# Swapping residues in a minibinder against a PTS EIIA type-2 domain-containing protein

The target is a bacterial PTS EIIA type-2 domain-containing protein.

Target sequence: MKLSTLINPGLIFPDLAENSKETLLSSLIDSLCLTDSSLKNSTINQLILKREELCSTALDNYVAVPHARIPGISKTYACIGICEKGVDFGSIDELKTKIFILILHPENAGNFHLEILRSVANIFGQKDIVEEILSKKNKDQIFQIIKSNEQQ

Starting binder sequence: SEAANRQAFADAKEFVRGLAALIRKRVAKLRGRVGRRDARELREIEREALEGDDEKLARGVEADDRIIMDVLKTHFRFAVKVSEAARAQRQ

Here is the predicted structure of the unmutated complex.
Amino acid sequence: MKLSTLINPGLIFPDLAENSKETLLSSLIDSLCLTDSSLKNSTINQLILKREELCSTALDNYVAVPHARIPGISKTYACIGICEKGVDFGSIDELKTKIFILILHPENAGNFHLEILRSVANIFGQKDIVEEILSKKNKDQIFQIIKSNEQQ
Amino acid sequence: SEAANRQAFADAKEFVRGLAALIRKRVAKLRGRVGRRDARELREIEREALEGDDEKLARGVEADDRIIMDVLKTHFRFAVKVSEAARAQRQ
């Protein structure tokens, strides 16, 4: 399952401005929940933060993949947040995180999120692509960059 | 359950192989511009991931997720290094 099948430009939030992990994740989750009334904001926020506390989901190169299992959802949800100033997510390279790929998956999904994580690594492990995404303000342009740089 | 843990372990190994294959594919496009140190580091990452602690992986979903994140972070860091090398060679 490719990342581009889970998102569209309406699920790309390019203007996050929060300056802490908790407030940034809360803002991103709020934005996602506004797109689908079946998503329960307080439950999702609690579970994402609890998962993040176990170990940071920060990758290097300005990227993090916050994710959690969410009871009561029947499919996988994903969205992308961008914070130009960046937030400290505890990455090994010590760079602030600017791109957040949020993933919510069903409680009984098994390990299918691994396909999405592989897709993230394929796209965002390319330094030029991350820099190109960060240079854009337009969610449609960002989506096209992601889609154009997915392999198969 | 024990069966679910065995499946999670198999899925984690396939994930590691997929990440290593991705990096190897990109290194091949550099047409020998990867130095001897970087090539050795690629092989060591793949070996280390495939020889991981099977008992730790079998303990449960949360333990698998932490190991998956460790593997992902390691491979992601190396993918970024390969990407930097490719950009430097174009200049």

All structures and binding effects described here are predicted by computation, and none has been measured.

## H75F

H75, on the binder's third helix, makes no lasting contact with the target. Carrying H75F, the binder is predicted to attach to the target far more firmly.

F75 also stays clear of the target, though binder L22 now meets target R118, and binder V61 meets target N111 and L114. Binder R87 no longer crowds the like-charged target K127. The benefit is probably indirect, with the more hydrophobic ring perhaps adjusting how the helices sit together. This mutant becomes the parent, the design on which further swaps are made and judged.

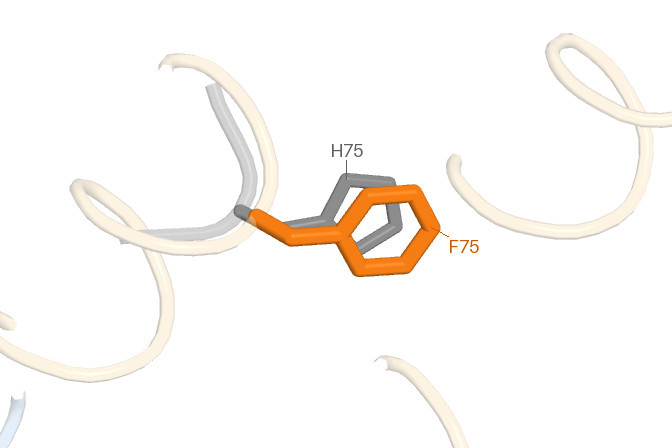
H75F, with the old side chain gray and the new one orange; target residues, blue in close-ups, are too distant to appear here. These views use one predicted model apiece and draw its polar contacts as dashes; the discussion ignores those that don't recur across predictions.

## R26L/K73I/F76N

On the binder's first helix, R26 hydrogen-bonds to target N122 and touches Q126. On its third, K73 hydrogen-bonds to the backbone of target S56, and F76 nestles among target L59, D60, V63, A121, F124 and G125. R26L/K73I/F76N is expected to weaken binding greatly.

L26 and I73 lose their predecessors' hydrogen bonds, and N76 reaches only target L59 and the backbone of D60. Removing a large ring from a mostly hydrophobic pocket is a likely cause, although the three effects cannot be separated. The parent stays.

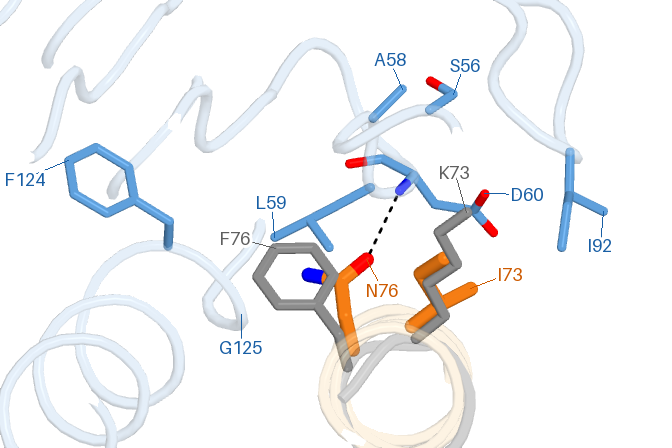
F76N and K73I with target S56, A58, L59, D60, I92, F124 and G125.

## L22D/E48R

Binder L22, on the first helix, rests against target R118 and N122, while binder E48, on the second, lies outside the interface. The L22D/E48R mutant is thought to be better able to bind the target.

D22 still touches target N122 and forms a salt bridge with R118, which also gains a hydrogen bond to the backbone of binder G18. R48 finds no target partner. An acid suits a place beside arginine, but either swap could account for the gain. Both pass into the new parent.

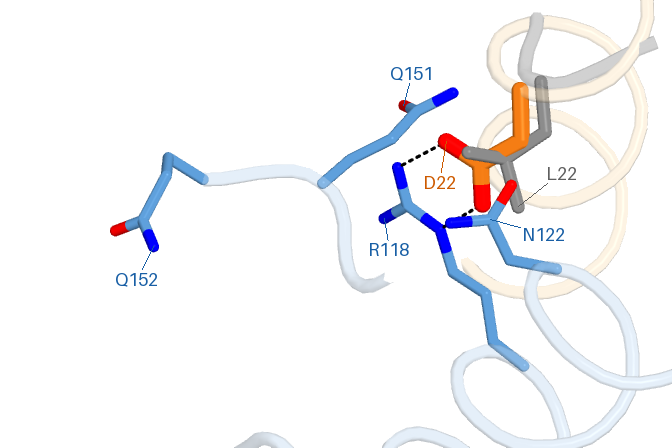
L22D with target R118, N122, Q151 and Q152.

## F15L/F76H/E84N

F15, on the binder's first helix, lies across target L114, L117 and R118. On its third helix, F76 fills the hydrophobic pocket and E84 forms a salt bridge with target K127. All told, the F15L/F76H/E84N mutant is modelled as binding the target more weakly.

L15 keeps only target R118, H76 loses target V63, A121 and G125, and N84 trades the salt bridge for a hydrogen bond. Reduced hydrophobic contact and the lost charge pair may both contribute. The swaps are dropped.

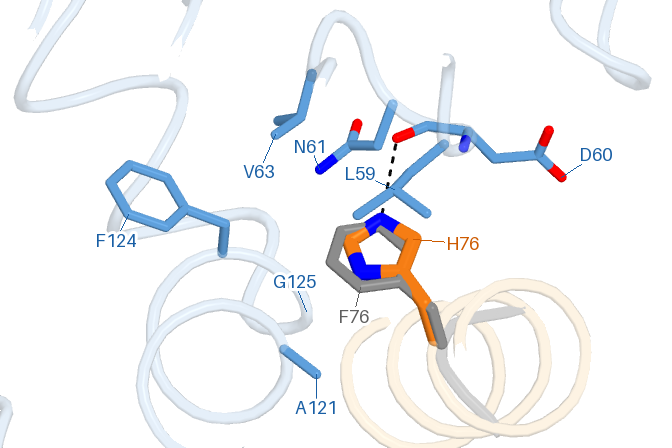
F76H among target L59, D60, N61, V63, A121, F124 and G125.

## A79G

A79, on the binder's third helix, just grazes target G125. A79G leaves the design an about equally good binder in the prediction.

G79 grazes the same residue, while binder D65 loses some contact with target H67. The alanine methyl group appears to add little, and the parent keeps A79.

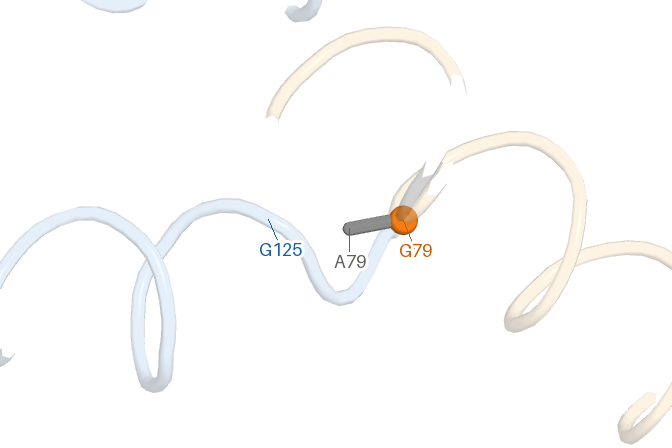
A79G beside target G125.

## D38L

D38 sits on the binder's second helix without a partner on the target. Carrying D38L, the binder is expected to attach with about equal firmness.

L38 has no partner either, and binder V61 slips away from target L114. A hydrophobic side chain presumably gains nothing where it has no target surface to cover. The swap is not kept.

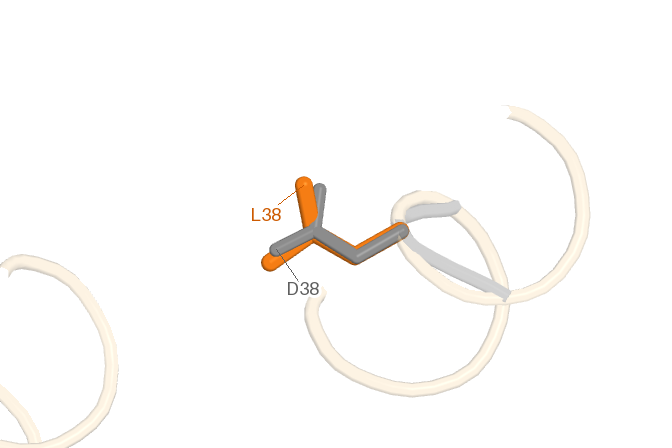
D38L, with no target residue near enough to draw.

## D70S

Binder D70 belongs to the third helix but does not itself engage the target. D70S is predicted to leave binding essentially as is.

S70 adds no contact, and the interface is unchanged, suggesting that this negative charge is dispensable. The parent stands.

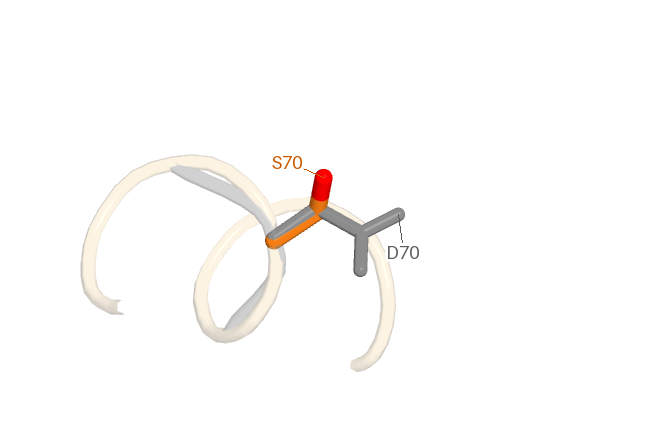
D70S, with no target residue within drawing range.

## L19V

L19, on the binder's first helix, leans against target R118. The L19V mutant is computed to be about as able to bind as the parent.

V19 preserves that contact, so a shorter hydrophobic side chain seems sufficient here. With nothing gained, L19 stays.

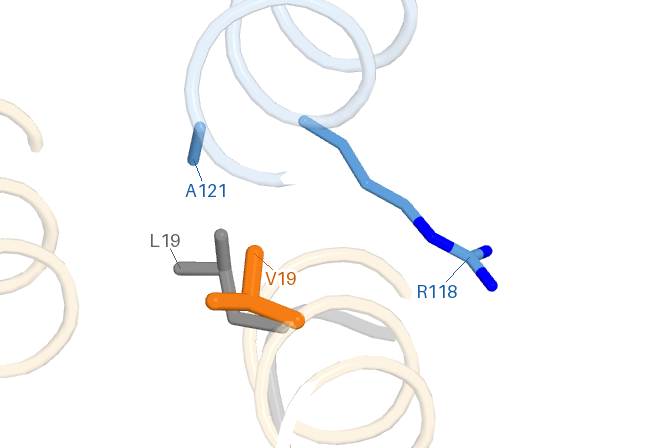
L19V with target R118 and A121.

## I23V/R43E/D53L

Binder I23 is on the first helix, and R43 and D53 are on the second; none has a persistent target contact. All told, the I23V/R43E/D53L mutant is predicted to bind the target more strongly.

The new residues also remain outside the interface, and binder V61 loses touch with target L114. The contacts do not explain the gain, and no single swap can be credited. All three are carried into the new parent.

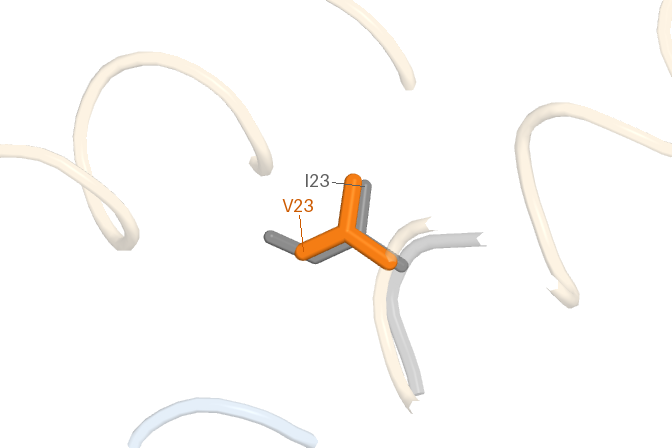
I23V, with no target residue close enough to show.

## V80Q

V80, on the binder's third helix, touches target N61 and G125. V80Q leaves the design, as modelled, a similarly good binder.

Q80 keeps those contacts, reaches target K127, and hydrogen-bonds to target N61 and the backbone of F124. Binder R77 loses contact with target I92. The new bonds may only repay the cost of taking a polar amide out of water. The parent retains V80.

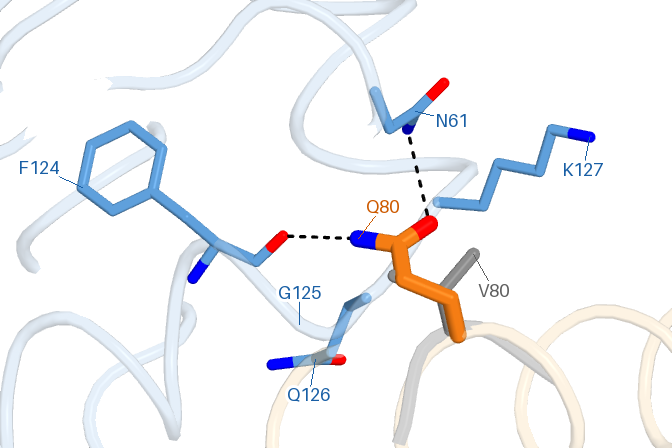
V80Q with target N61, F124, G125, Q126 and K127.

## G18E

G18, on the binder's first helix, hydrogen-bonds through its backbone to target R118. Carrying G18E, the binder is predicted to attach with much the same firmness.

E18 replaces that bond with side-chain contact and a salt bridge. Nearby, a hydrogen bond to target N122 passes from binder R26 to D22. Since binder D22 already pairs with the arginine, another acid probably has little to add. The swap is set aside.

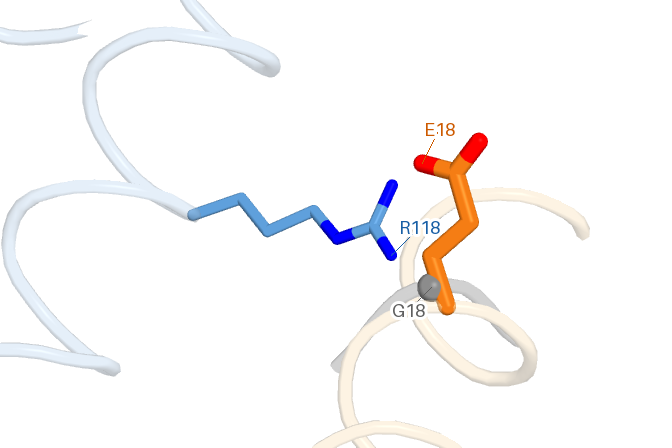
G18E beside target R118.

## F15Y/E84V

Binder F15 covers target L114, L117 and R118, and binder E84 pairs with target K127. F15Y/E84V is expected to weaken binding.

Y15 no longer reaches target L117, and V84 touches target K127 without a salt bridge. The tyrosine hydroxyl may suit the leucine patch poorly, but the missing charge could also be responsible. Neither swap is kept.

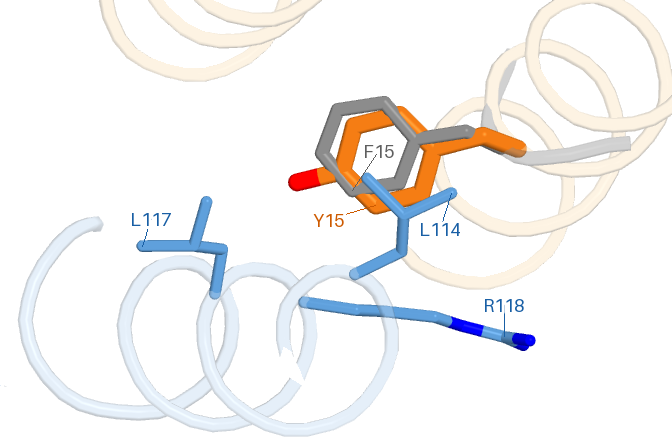
F15Y with target L114, L117 and R118.

## V23L/D38L/A79G

Binder V23 and D38 lie off the interface, and A79 only brushes target G125. The V23L/D38L/A79G mutant is thought to be about as able to bind the target as its parent.

L23 and L38 find no target partners, and G79 remains in light contact. A hydrogen bond to target N122 again shifts from binder R26 to D22. These peripheral positions seem tolerant even in combination, and the parent is unchanged.

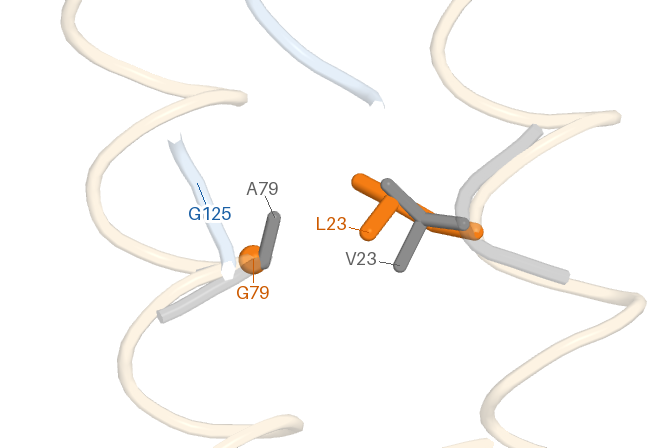
A79G and V23L, with target G125.

## D22I

Binder D22 touches target R118 and N122 and forms a salt bridge with the arginine. All told, the D22I mutant is computed to bind little differently.

I22 touches both residues, but the bridge disappears, as does the backbone hydrogen bond from binder G18. Nonpolar contact may compensate, or these bonds may simply be worth little. The bridge thus looks optional, although D22 stays in the parent.

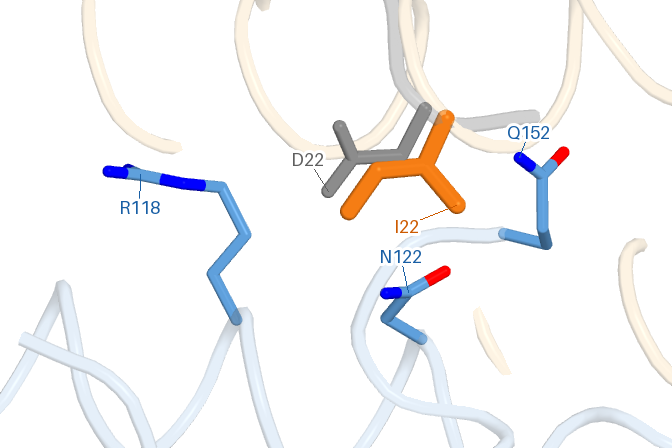
D22I with target R118, N122 and Q152.

## D22H/D65M/R77I

Binder D22 pairs with target R118. On the binder's third helix, D65 forms a salt bridge with target R51 and a hydrogen bond with target H67, while R77 pairs with target D60 and touches I92. D22H/D65M/R77I is predicted to leave the design a weaker binder.

Each of these salt bridges is lost. H22 touches only target N122, M65 lies against target H67 and H113, and I77 against target D60 and I92. Hydrogen bonds from binder G18 and R26 also drop out. Because D22I gives up its bridge without evident cost, the lost charges at 65 and 77 are plausible causes, though H22 could itself fit poorly. The parent stays.

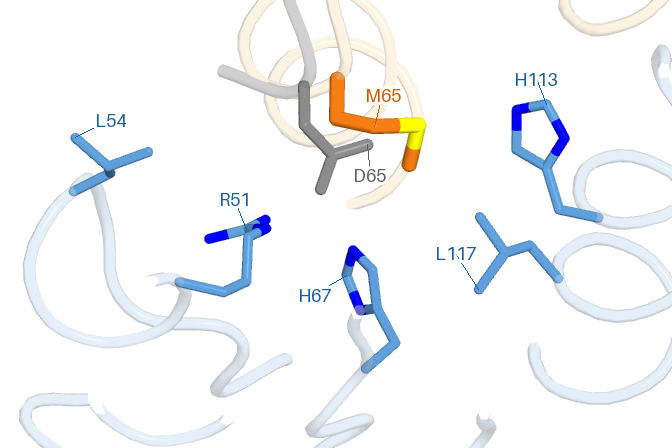
D65M with target R51, L54, H67, H113 and L117.

## R26A

Binder R26 hydrogen-bonds to the side chain and backbone of target N122 and rests against Q126. Carrying R26A, the binder is expected to attach about as firmly.

A26 falls short of the target, and binder D22 also loses touch with target N122. The arginine's bonds may be offset by the cost of holding a long, flexible side chain still. The swap is not adopted.

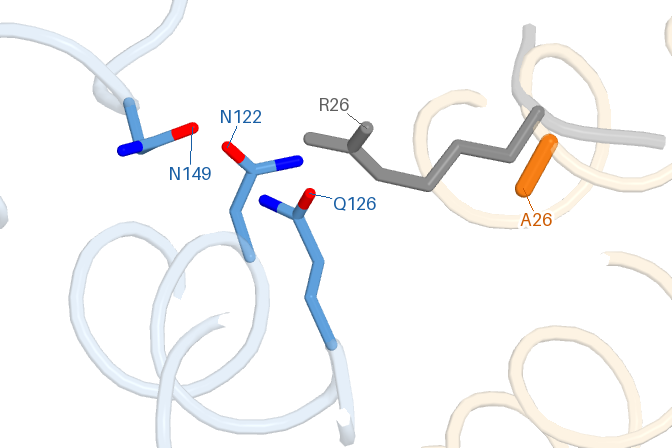
R26A with target N122, Q126 and N149.

## F15V

The ring of binder F15 spans L114, L117 and R118 on a target helix. F15V is predicted to weaken binding.

V15 reaches only target L114, and binder D11 loses some contact with target N111. This lone swap shows that position 15 matters in the model, probably because valine is too small to cover the patch. The parent keeps F15.

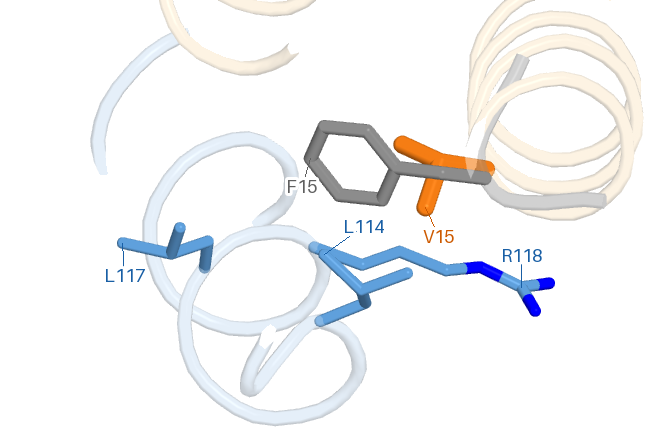
F15V with target L114, L117 and R118.

## F15M/R77H/A79E

Binder F15 covers that same patch, binder R77 pairs with target D60 and touches I92, and binder A79 skims target G125. The F15M/R77H/A79E mutant is thought to be less able to bind the target.

M15 holds only target L114. H77 hydrogen-bonds to target D60 but loses the salt bridge and the I92 contact, while E79 settles against target G125. Binder R87 also moves near the like-charged target K127. The shrunken contact at position 15 resembles that of F15V, though the other swaps may share the blame. None is kept.

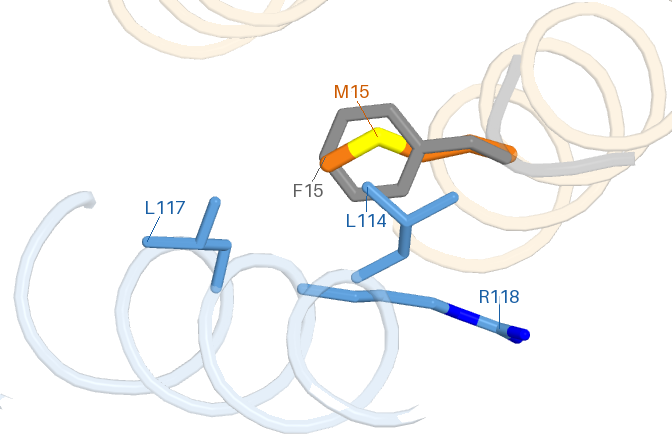
F15M with target L114, L117 and R118.

## L22D/I23V/R43E/E48R/D53L/H75F

The best design overall combines H75F, L22D/E48R and I23V/R43E/D53L. It is predicted to bind far better than the starting binder, and its interface is modelled with confidence.

Final binder sequence: SEAANRQAFADAKEFVRGLAADVRKRVAKLRGRVGRRDARELEEIERRALEGLDEKLARGVEADDRIIMDVLKTFFRFAVKVSEAARAQRQ

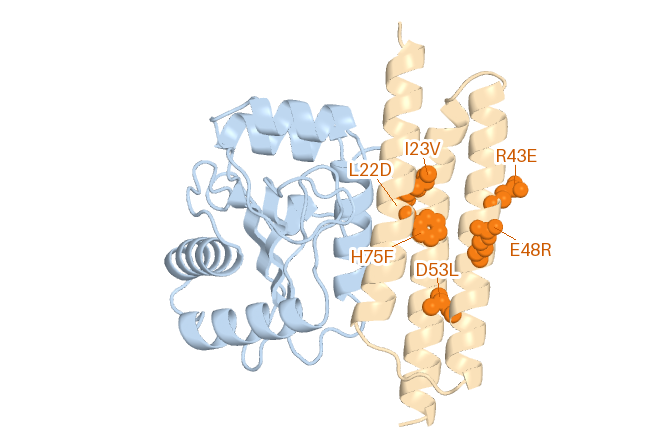
The whole final complex, with the target pale blue, the binder pale orange and the side chains that differ from the start as orange spheres.

## What this target wants from a binder

The predictions favor a hydrophobic center presented by the binder's first and third helices. Phenylalanine is preferred at binder position 15, against target L114, L117 and R118, and apparently at 76, in the pocket lined by target L59, V63, A121 and F124. Every mutant replacing either ring fares worse, although only F15 is tested alone. Binder I68, M69 and L72 complete this surface but are never varied.

Around that center, the predictions favor keeping complementary charges: binder D65 with target R51, binder R77 with target D60, and binder E84 with target K127. That evidence comes entirely from combined swaps. Binder positions 18, 19, 22, 26, 79 and 80 tolerate the single swaps tried, and extra polar bonds at 18 or 80 bring no clear gain.

Positions outside the interface also deserve attention, since H75F and I23V/R43E/D53L improve predicted binding without steadily touching the target. The changes to avoid are smaller or more polar side chains at binder positions 15 and 76, and removing several salt bridges at once.